# Fitting a minibinder to an immunity protein's surface

The surface this binder covers combines a helix bearing isoleucines and basic side chains, a tryptophan-containing loop with acidic neighbours, and a patch of glutamate and tyrosines. It belongs to an Immunity protein 63 domain-containing protein from Eubacteriales.

Target sequence: MSYSDEINIRIQKAKNKAKKYIEKEQLVSFMNNTKWEEFRKAMLEEMPFPPPYILKTIYEIEDDSKYYAHFSSDVNYLGGYDEESFVWLQYYLIEWIKVRPRYYKVQGGILASKKIIHDAEKEFIEILNKYYINYEKDNDLYVIYGYKRIG

Starting minibinder, 92 residues: SERIEEILDFMEDFVASRQQRRIFHDIYRKTGDNPTEEQEKEIVEQLKKEIKEEQPDFTEEEISAVARAFLLARKKKLKLDKLLEEFLELMR

Modelled complex:
Amino acid sequence: MSYSDEINIRIQKAKNKAKKYIEKEQLVSFMNNTKWEEFRKAMLEEMPFPPPYILKTIYEIEDDSKYYAHFSSDVNYLGGYDEESFVWLQYYLIEWIKVRPRYYKVQGGILASKKIIHDAEKEFIEILNKYYINYEKDNDLYVIYGYKRIG
Amino acid sequence: SERIEEILDFMEDFVASRQQRRIFHDIYRKTGDNPTEEQEKEIVEQLKKEIKEEQPDFTEEEISAVARAFLLARKKKLKLDKLLEEFLELMR
């Protein structure tokens, strides 16, 4: 006998808990599983590169301290949009994602290194429009809300 | 057992956490998609330290099983349900 029945019950409990929290906090949904999956696949398969991002779940605080401070400027890494990076989270937990549609590489030797910017902002906007994904621009960041808080 | 339920609760919270996302982000930045055996060993040790810090009451066997389940799930791109099943198999 597999463990799958017990695990499915646990997963449904977590989903119901999230439903209660969403109702209590009066969160308004702006995405669904289909749109999140389309977004994820497009970032992985249609973008020139998978753009870096930071993400907040509905349970986490808005504190932008250690976890988000580095994202106020360009980064030298790409985003994880595959199963273990994006999907473990369960789409219903995503309050927002903030994306930089560019990243940098350091090129040259130790004495003459420089940053080379790889920019895919046009491609990113085209993809969001193609899938009818609403976004807000905050300086260099594109914010996609799974939920917004009312009240 | 009750301890197994506690560990499953922890794993569910951990996969949703900023801590887990940061750990694996740091790992991806260093190793790329295909870590070497040595890099995998380092990943497991880092995960064990983070898990022990969050759950000091877990035994070394329990911590090791959780860390190995996370690494295997990452390698095989397993969803949450399969990650939890893998942990249960490692504890058998």
């Amino acid at each position: 006998m597999s463990y799958s029945d017990e695990i499915n019950i646990r997963i449904q409990k977590a989903k119901n808990k999230a439903k209660k929290y969403i109702e209590k906090e009066q969160l308004v949904s702006f995405m669904n599983n289909t749109k999140w999956e389309e977004f994820r696949k497009a970032m992985l398969e249609e973008m020139p590169f998978p753009p870096p991002y930071i993400l907040k779940t509905i349970y986490e605080i808005e504190d932008d301290s250690k976890y988000y401070a580095h994202f106020s400027s360009d980064v030298n890494y790409l985003g994880g949009y595959d199963e273990e990076s994006f999907v473990w989270l369960q789409y219903y937990l995503i309050e927002w994602i903030k994306v930089r549609p560019r990243y940098y590489k350091v090129q040259g030797g130790i004495l003459a290194s420089k940053k080379i910017i790889h920019d895919a902002e046009k491609e990113f906007i085209e993809i969001l429009n193609k899938y009818y994904i609403n976004y807000e621009k905050d300086n260099d960041l594109y914010v996609i809300y799974g939920y917004k808080r009312i009240g | 057992s009750e301890r197994i339920e506690e560990i499953l609760d922890f794993m569910e919270d951990f996969v949703a956490s900023r801590q887990q996302r940061r750990i694996f982000h740091d790992i991806y930045r260093k190793t790329g998609d295909n870590p070497t055996e040595e890099q995998e060993k380092e990943i497991v040790e880092q995960l064990k330290k983070e898990i022990k810090e969050e759950q000091p009451d877990f035994t070394e066997e329990e911590i090791s099983a959780v860390a190995r389940a996370f690494l295997l799930a990452r390698k095989k791109k397993l969803k949450l349900d399969k990650l939890l099943e893998e942990f249960l198999e490692l504890m058998r």

All structures and binding outcomes here are computed predictions, with no affinity measurements behind them. Each variant is made from the current lead, meaning the best design so far, initially the starting minibinder.

## The tryptophan loop and its neighbours

What does Arg22Leu/Leu83Ile/Leu88Phe do? The original binder residues rest against target Tyr67, Trp88, and the Tyr3–Ile7 pair, respectively.

Prediction: Computed binding goes down. All three replacements keep their partners, and binder Leu80 and Asp81 now lean on target Ile11, so the contacts do not explain the loss.

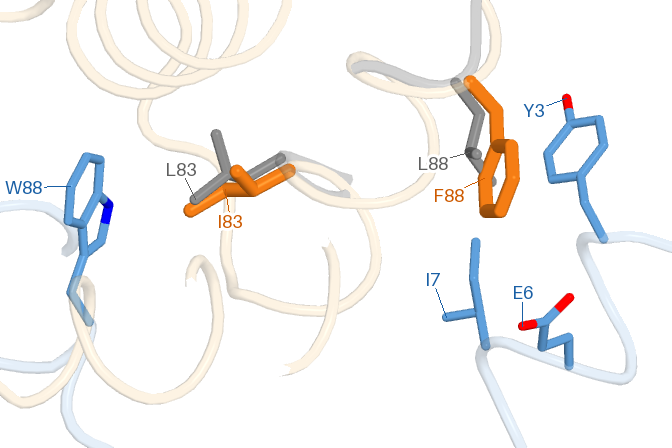
Leu88Phe and Leu83Ile with target Tyr3, Ile7 and Trp88; old side chains are gray, new ones orange and target residues blue. In every panel, a dashed line is a polar contact in that particular model; the text counts only contacts that most of the models share.

How does Phe70Trp/Arg74Glu/Lys77Thr fare? Binder Phe70 touches target Trp88, while binder Arg74 and Lys77 form salt bridges, pairings of opposite charges, with target Glu84 and Asp82.

Prediction: The variant comes out far behind, with no reliable bound arrangement. Removing two positive charges beside an acidic patch is a plausible cause, though the bulkier ring may contribute.

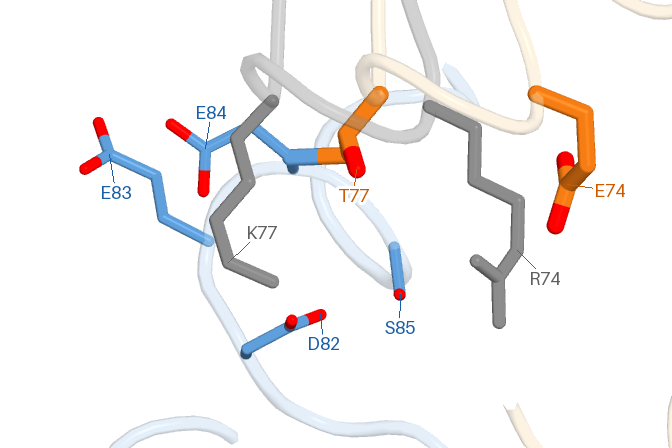
Lys77Thr and Arg74Glu with target Asp82, Glu83 and Glu84.

What about Ala73Gln/Arg74Ser/Leu84Ile? The residues being replaced meet target Trp88, Glu84 and Ile7, in that order.

Prediction: The effect is strongly negative, and the binder cannot be placed with confidence. Glutamine may crowd a spot that suits little alanine, but its effect cannot be separated from the others.

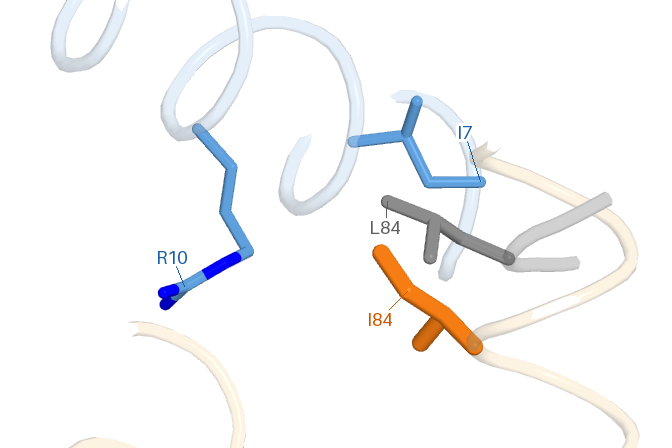
Leu84Ile with target Ile7 and Arg10.

## The glutamate and tyrosine patch

What follows from Glu5Asp/Arg18His/Leu80Gln? Binder Glu5 pairs with target Arg10, and binder Leu80 grazes target Ile11, Trp88 and Gln90. Binder Arg18 forms a salt bridge with target Glu60, touches target Tyr67, and hydrogen-bonds to target Tyr68 and the Ile61 backbone.

Prediction: The modelled interaction gets weaker. Aspartate preserves its salt bridge, but histidine offers target Glu60 only hydrogen bonds and misses target Ile61 and Tyr68. The link from binder Lys77 to target Asp82 also breaks; either loss could matter.

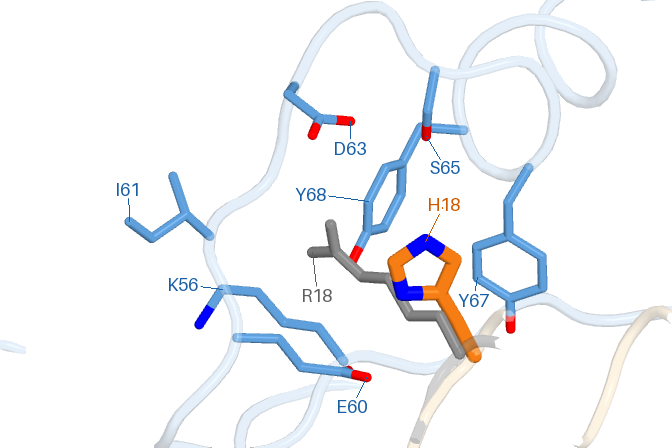
Arg18His with target Glu60, Ile61, Tyr67 and Tyr68.

Where does Ala16Ser/Arg18Tyr/Gln20Leu land? Flanking binder Arg18 and its network around target Glu60, binder Ala16 skims target Leu89 and Leu93, among others, and binder Gln20 meets target Trp88.

Prediction: It comes out behind. Leucine keeps the tryptophan contact, while tyrosine retains target Tyr67 and a backbone hydrogen bond to target Glu60. Salt bridges again vanish from binder positions 18 and 77, apparently with little compensation.

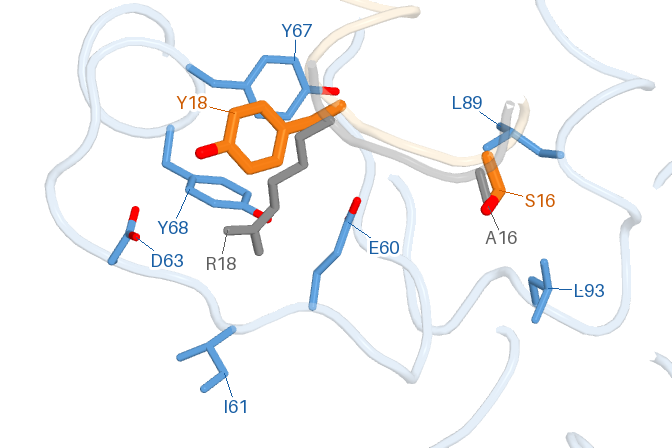
Arg18Tyr and Ala16Ser with target Glu60, Tyr67, Leu89 and Leu93.

## Charged contacts across the interface

How does the interface respond to Arg74Lys/Leu80His/Glu85His? Binder Arg74 pairs with target Glu84, binder Leu80 makes only glancing contacts, and binder Glu85 lies against target Ile7.

Prediction: The effect is negative. Lysine touches target Glu84 and Trp88 without a salt bridge, and binder His85 adds target Tyr3. Binder Asp33 approaches target Asp82, so repulsion between acids may contribute.

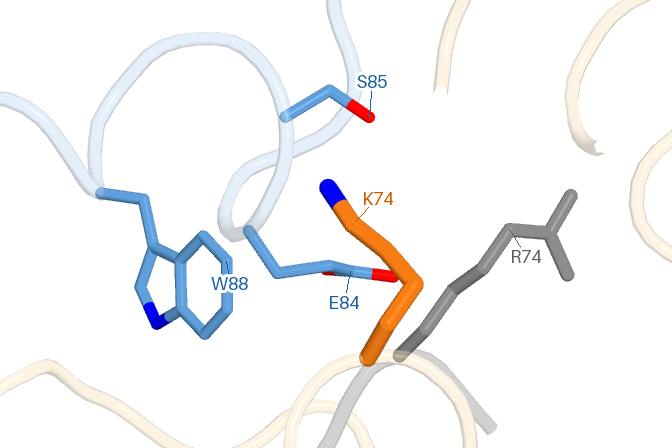
Arg74Lys with target Glu84, Ser85 and Trp88.

What happens with Glu12Gln/Arg74Glu/Leu83Val? The first two positions hold salt bridges to target Arg10 and Glu84; the third touches target Trp88.

Prediction: Computed binding stays about level, and the current lead is retained. The binder shifts, and its positions 74 and 83 disengage. Glutamine meets target Ala14 and the Arg10 backbone, while binder Asp9 and Asp13 pair with target Lys13 and Lys17, perhaps offsetting the losses.

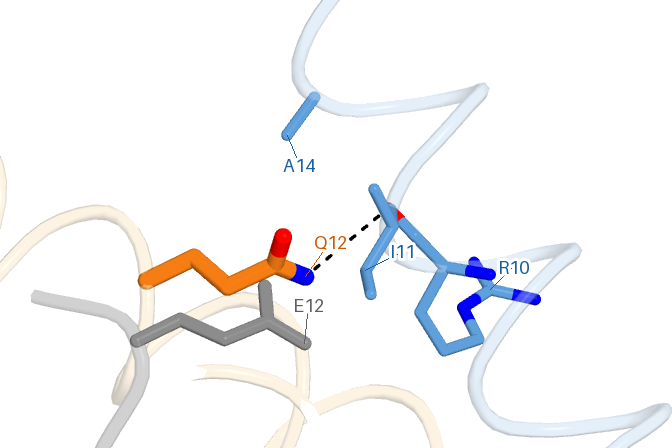
Glu12Gln with target Arg10, Ile11 and Ala14.

What would Asp9Tyr/Lys79Arg/Leu80Glu change? Binder Asp9 pairs with target Arg10, while binder Lys79 and Leu80 brush the region around target Trp88.

Prediction: Computed binding goes down sharply, leaving no dependable model of the complex. Tyrosine cannot replace aspartate's charge, and glutamate may be ill suited to a partly nonpolar site.

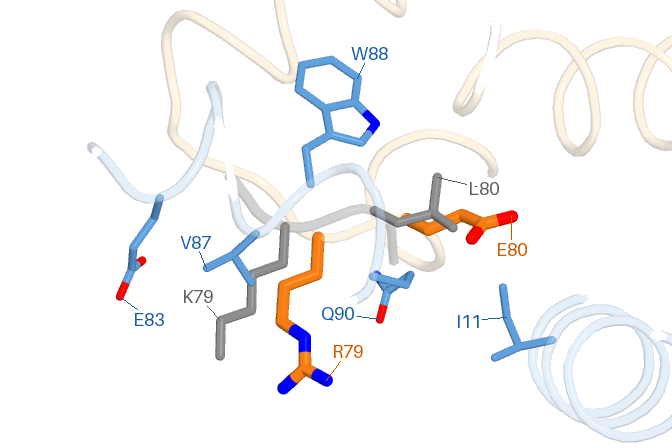
Leu80Glu and Lys79Arg with target Ile11, Val87, Trp88 and Gln90.

How does Leu8Lys/Arg18Lys/Asp81Leu compare? Binder Leu8 lies along target Arg10, binder Arg18 engages the target's Glu60 patch, and binder Asp81 just reaches target Ile7 and Ile11.

Prediction: This variant falls behind. The binder moves, its Lys8 pairing with target Glu6 and its Leu81 meeting target Tyr3 and Ile7. However, binder Lys18 loses arginine's polar bonds, and binder Leu84 and Glu85 leave target Ile7. Keeping a charge does not guarantee keeping its interactions.

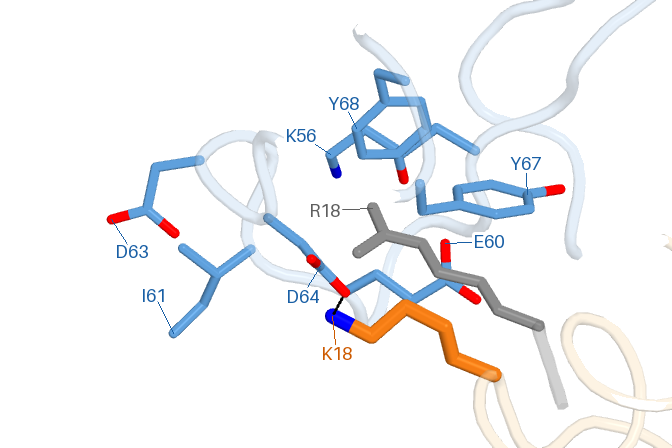
Arg18Lys with target Glu60, Ile61, Tyr67 and Tyr68.

## Packing around the tryptophan

What comes of Ala16Phe/Leu78Trp/Asp81Met? Binder Ala16 and Asp81 touch the target only lightly, whereas binder Leu78 makes a backbone hydrogen bond to target Trp88.

Prediction: The modelled interaction gets much weaker. Phenylalanine gains target Phe86, Val87, Gln90 and Leu93, and methionine meets target Ile7. Yet target Trp88 loses that hydrogen bond and its packing with binder Gln20, Phe70 and Ala73, suggesting that the added bulk disturbs the loop's fit.

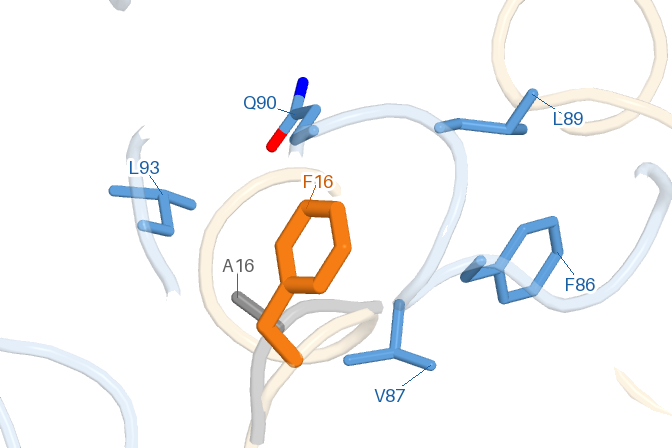
Ala16Phe with target Phe86, Val87, Gln90 and Leu93.

Which way does Glu5Ala/Val15Leu/Tyr28Phe go? Binder Glu5 pairs with target Arg10 but sits near the like-charged target Glu6. Binder Val15 and Tyr28 touch target Trp88 and Glu84, respectively.

Prediction: Computed binding goes up, and this variant becomes the current lead. Alanine gives up both attraction and repulsion, leucine and phenylalanine keep their partners, and binder His25 hydrogen-bonds to target Ser85. Leucine may fit the tryptophan more snugly, although no substitution is tested alone.

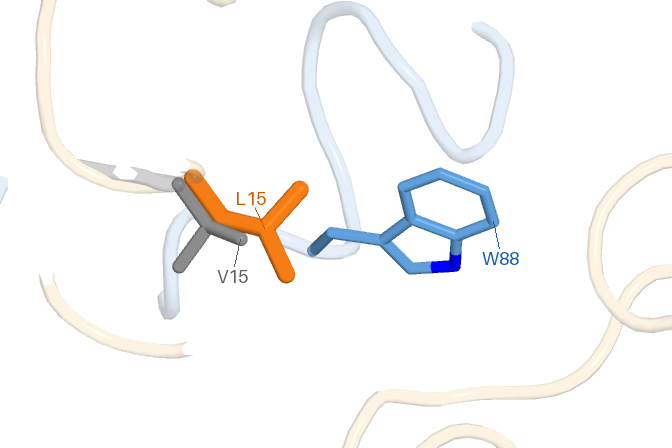
Val15Leu with target Trp88.

## The target's first helix and the surrounding patches

What is the effect of Asp81His/Leu88Phe/Glu89Lys? Binder Asp81 grazes target Ile7 and Ile11, binder Leu88 covers target Tyr3 and Ile7, and binder Glu89 also touches that tyrosine.

Prediction: It is strongly negative. Histidine settles against both isoleucines and hydrogen-bonds to target Asn8, and phenylalanine keeps leucine's partners, but lysine makes no lasting contact. Binder Leu8, His25 and Phe28 also lose contacts, so local gains may come at the expense of the wider fit.

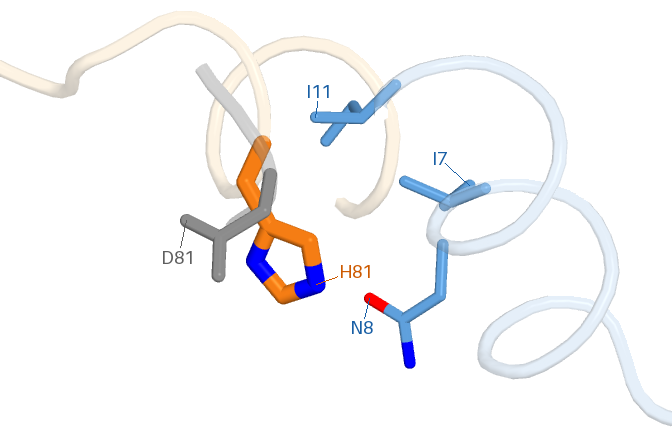
Asp81His with target Ile7, Asn8 and Ile11.

How does Leu8Tyr/Phe70Met/Leu88Ala perform? Binder Leu8 now meets target Ile7 and Arg10, binder Phe70 target Trp88, and binder Leu88 target Tyr3 and Ile7.

Prediction: It comes out far behind. Tyrosine and methionine scarcely reach their partners, and alanine retains only target Tyr3. Thinner packing on both the helix and the loop is a likely explanation.

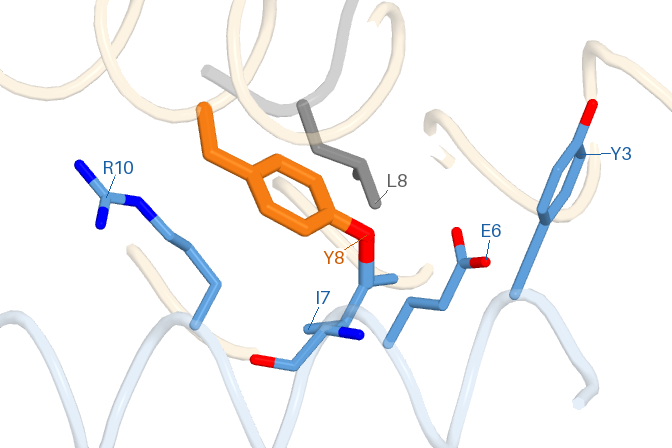
Leu8Tyr with target Tyr3, Glu6, Ile7 and Arg10.

What results from Glu12Leu/Asp13Glu/Arg18Gln? Binder Glu12 and Arg18 form salt bridges with target Arg10 and Glu60, while binder Asp13 has no consistent partner.

Prediction: The modelled interaction gets stronger, and all three substitutions join the current lead. Leucine lies against target Arg10 and Ile11, glutamate grazes target Lys17, and glutamine keeps target Tyr67 and the backbone bond to target Glu60. Binder Asp9 also pairs with target Lys13. That pairing and the new nonpolar packing may outweigh the lost salt bridges.

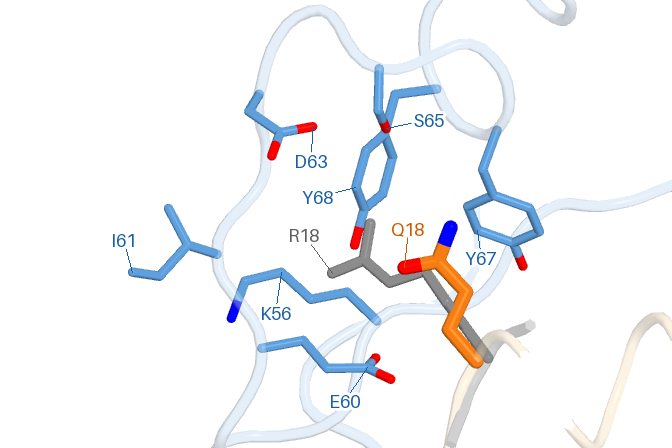
Arg18Gln with target Glu60, Tyr67 and Tyr68.

Where does Leu8Gln/Ala73Trp/Lys77Tyr take the design? The outgoing residues touch target Arg10, sit against target Trp88 and pair with target Asp82, respectively.

Prediction: Computed binding goes down steeply. Glutamine and tryptophan keep those partners, but tyrosine trades the salt bridge for contact with target Glu84. Binder Leu15, Phe28 and Arg74 lose packing, perhaps because the large rings displace their neighbours.

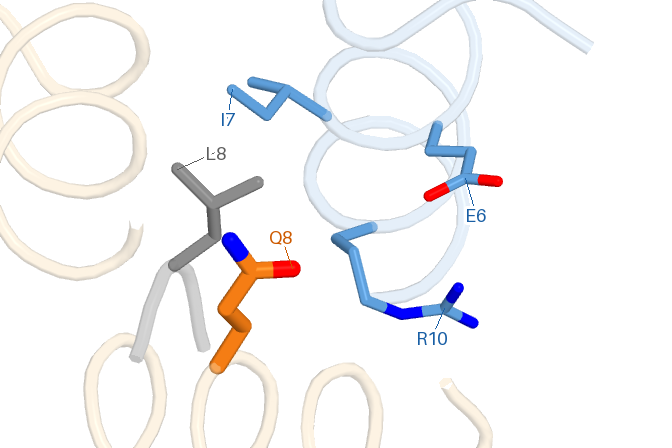
Leu8Gln with target Glu6, Ile7 and Arg10.

What does Ala5Glu/Arg74Lys/Lys77Arg bring? Binder Ala5 rests on target Arg10, and binder Arg74 and Lys77 pair with target Glu84 and Asp82.

Prediction: The modelled interaction is essentially unchanged, so the current lead stays. Glutamate restores both attraction to target Arg10 and proximity to target Glu6. Both basic replacements keep their salt bridges, with lysine also reaching target Asp82, which suggests the acidic patch can accept either positive side chain in this setting.

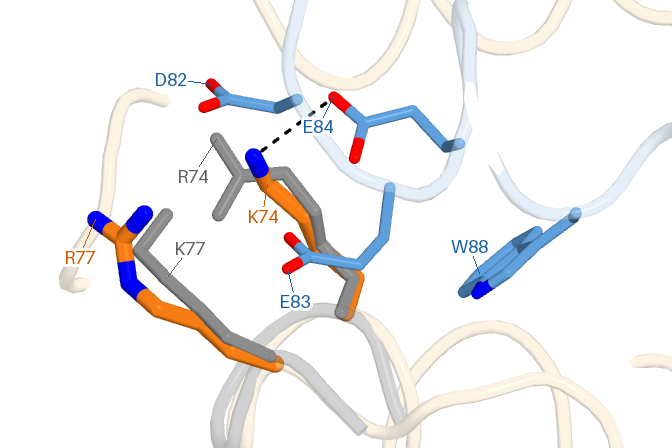
Arg74Lys and Lys77Arg with target Asp82, Glu83 and Glu84.

## The whole interface

The best design carries Glu5Ala/Glu12Leu/Asp13Glu/Val15Leu/Arg18Gln/Tyr28Phe. It comes out far ahead of the start in the prediction, with a confidently modelled interface.

Final sequence: SERIAEILDFMLEFLASQQQRRIFHDIFRKTGDNPTEEQEKEIVEQLKKEIKEEQPDFTEEEISAVARAFLLARKKKLKLDKLLEEFLELMR

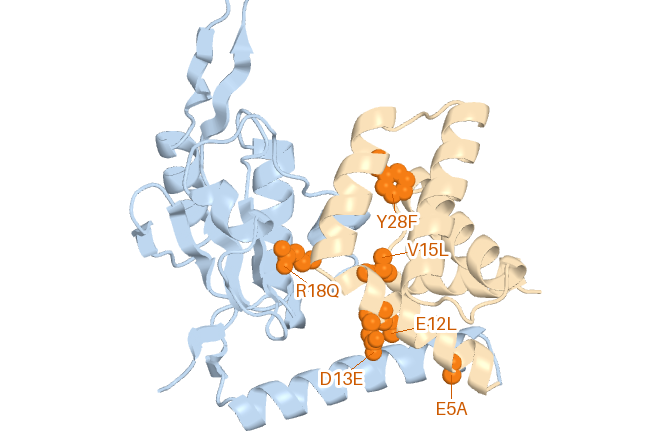
The final complex, with the target pale blue, the binder pale orange and side chains that differ from the start as orange spheres.

Around target Trp88, the predictions favor a close nonpolar fit from binder Leu15, Phe24, Ala73 and Leu83, plus the backbone hydrogen bond from binder Leu78. Along target Tyr3, Ile7, Arg10 and Ile11, they favor leucines at binder positions 8, 12, 84 and 88; even a charged arginine offers a hydrocarbon stem to lean on.

Charge appears useful in selected places: an acid at binder position 9 for target Arg10 and Lys13, and bases at binder positions 21, 74 and 77 for target Glu60, Glu84 and Asp82. Some salt bridges are dispensable in the right company, since one variant reverses binder position 74 without a net predicted cost and the best design has neutral residues at 5, 12 and 18.

The predictions argue against enlarging binder Ala73, putting large rings at binder positions 16 and 78, replacing binder Leu8 or Leu88, making binder position 80 polar, or removing the charge at binder position 9 or 77. Because substitutions always arrive in groups, these warnings describe patterns among variants rather than isolated effects.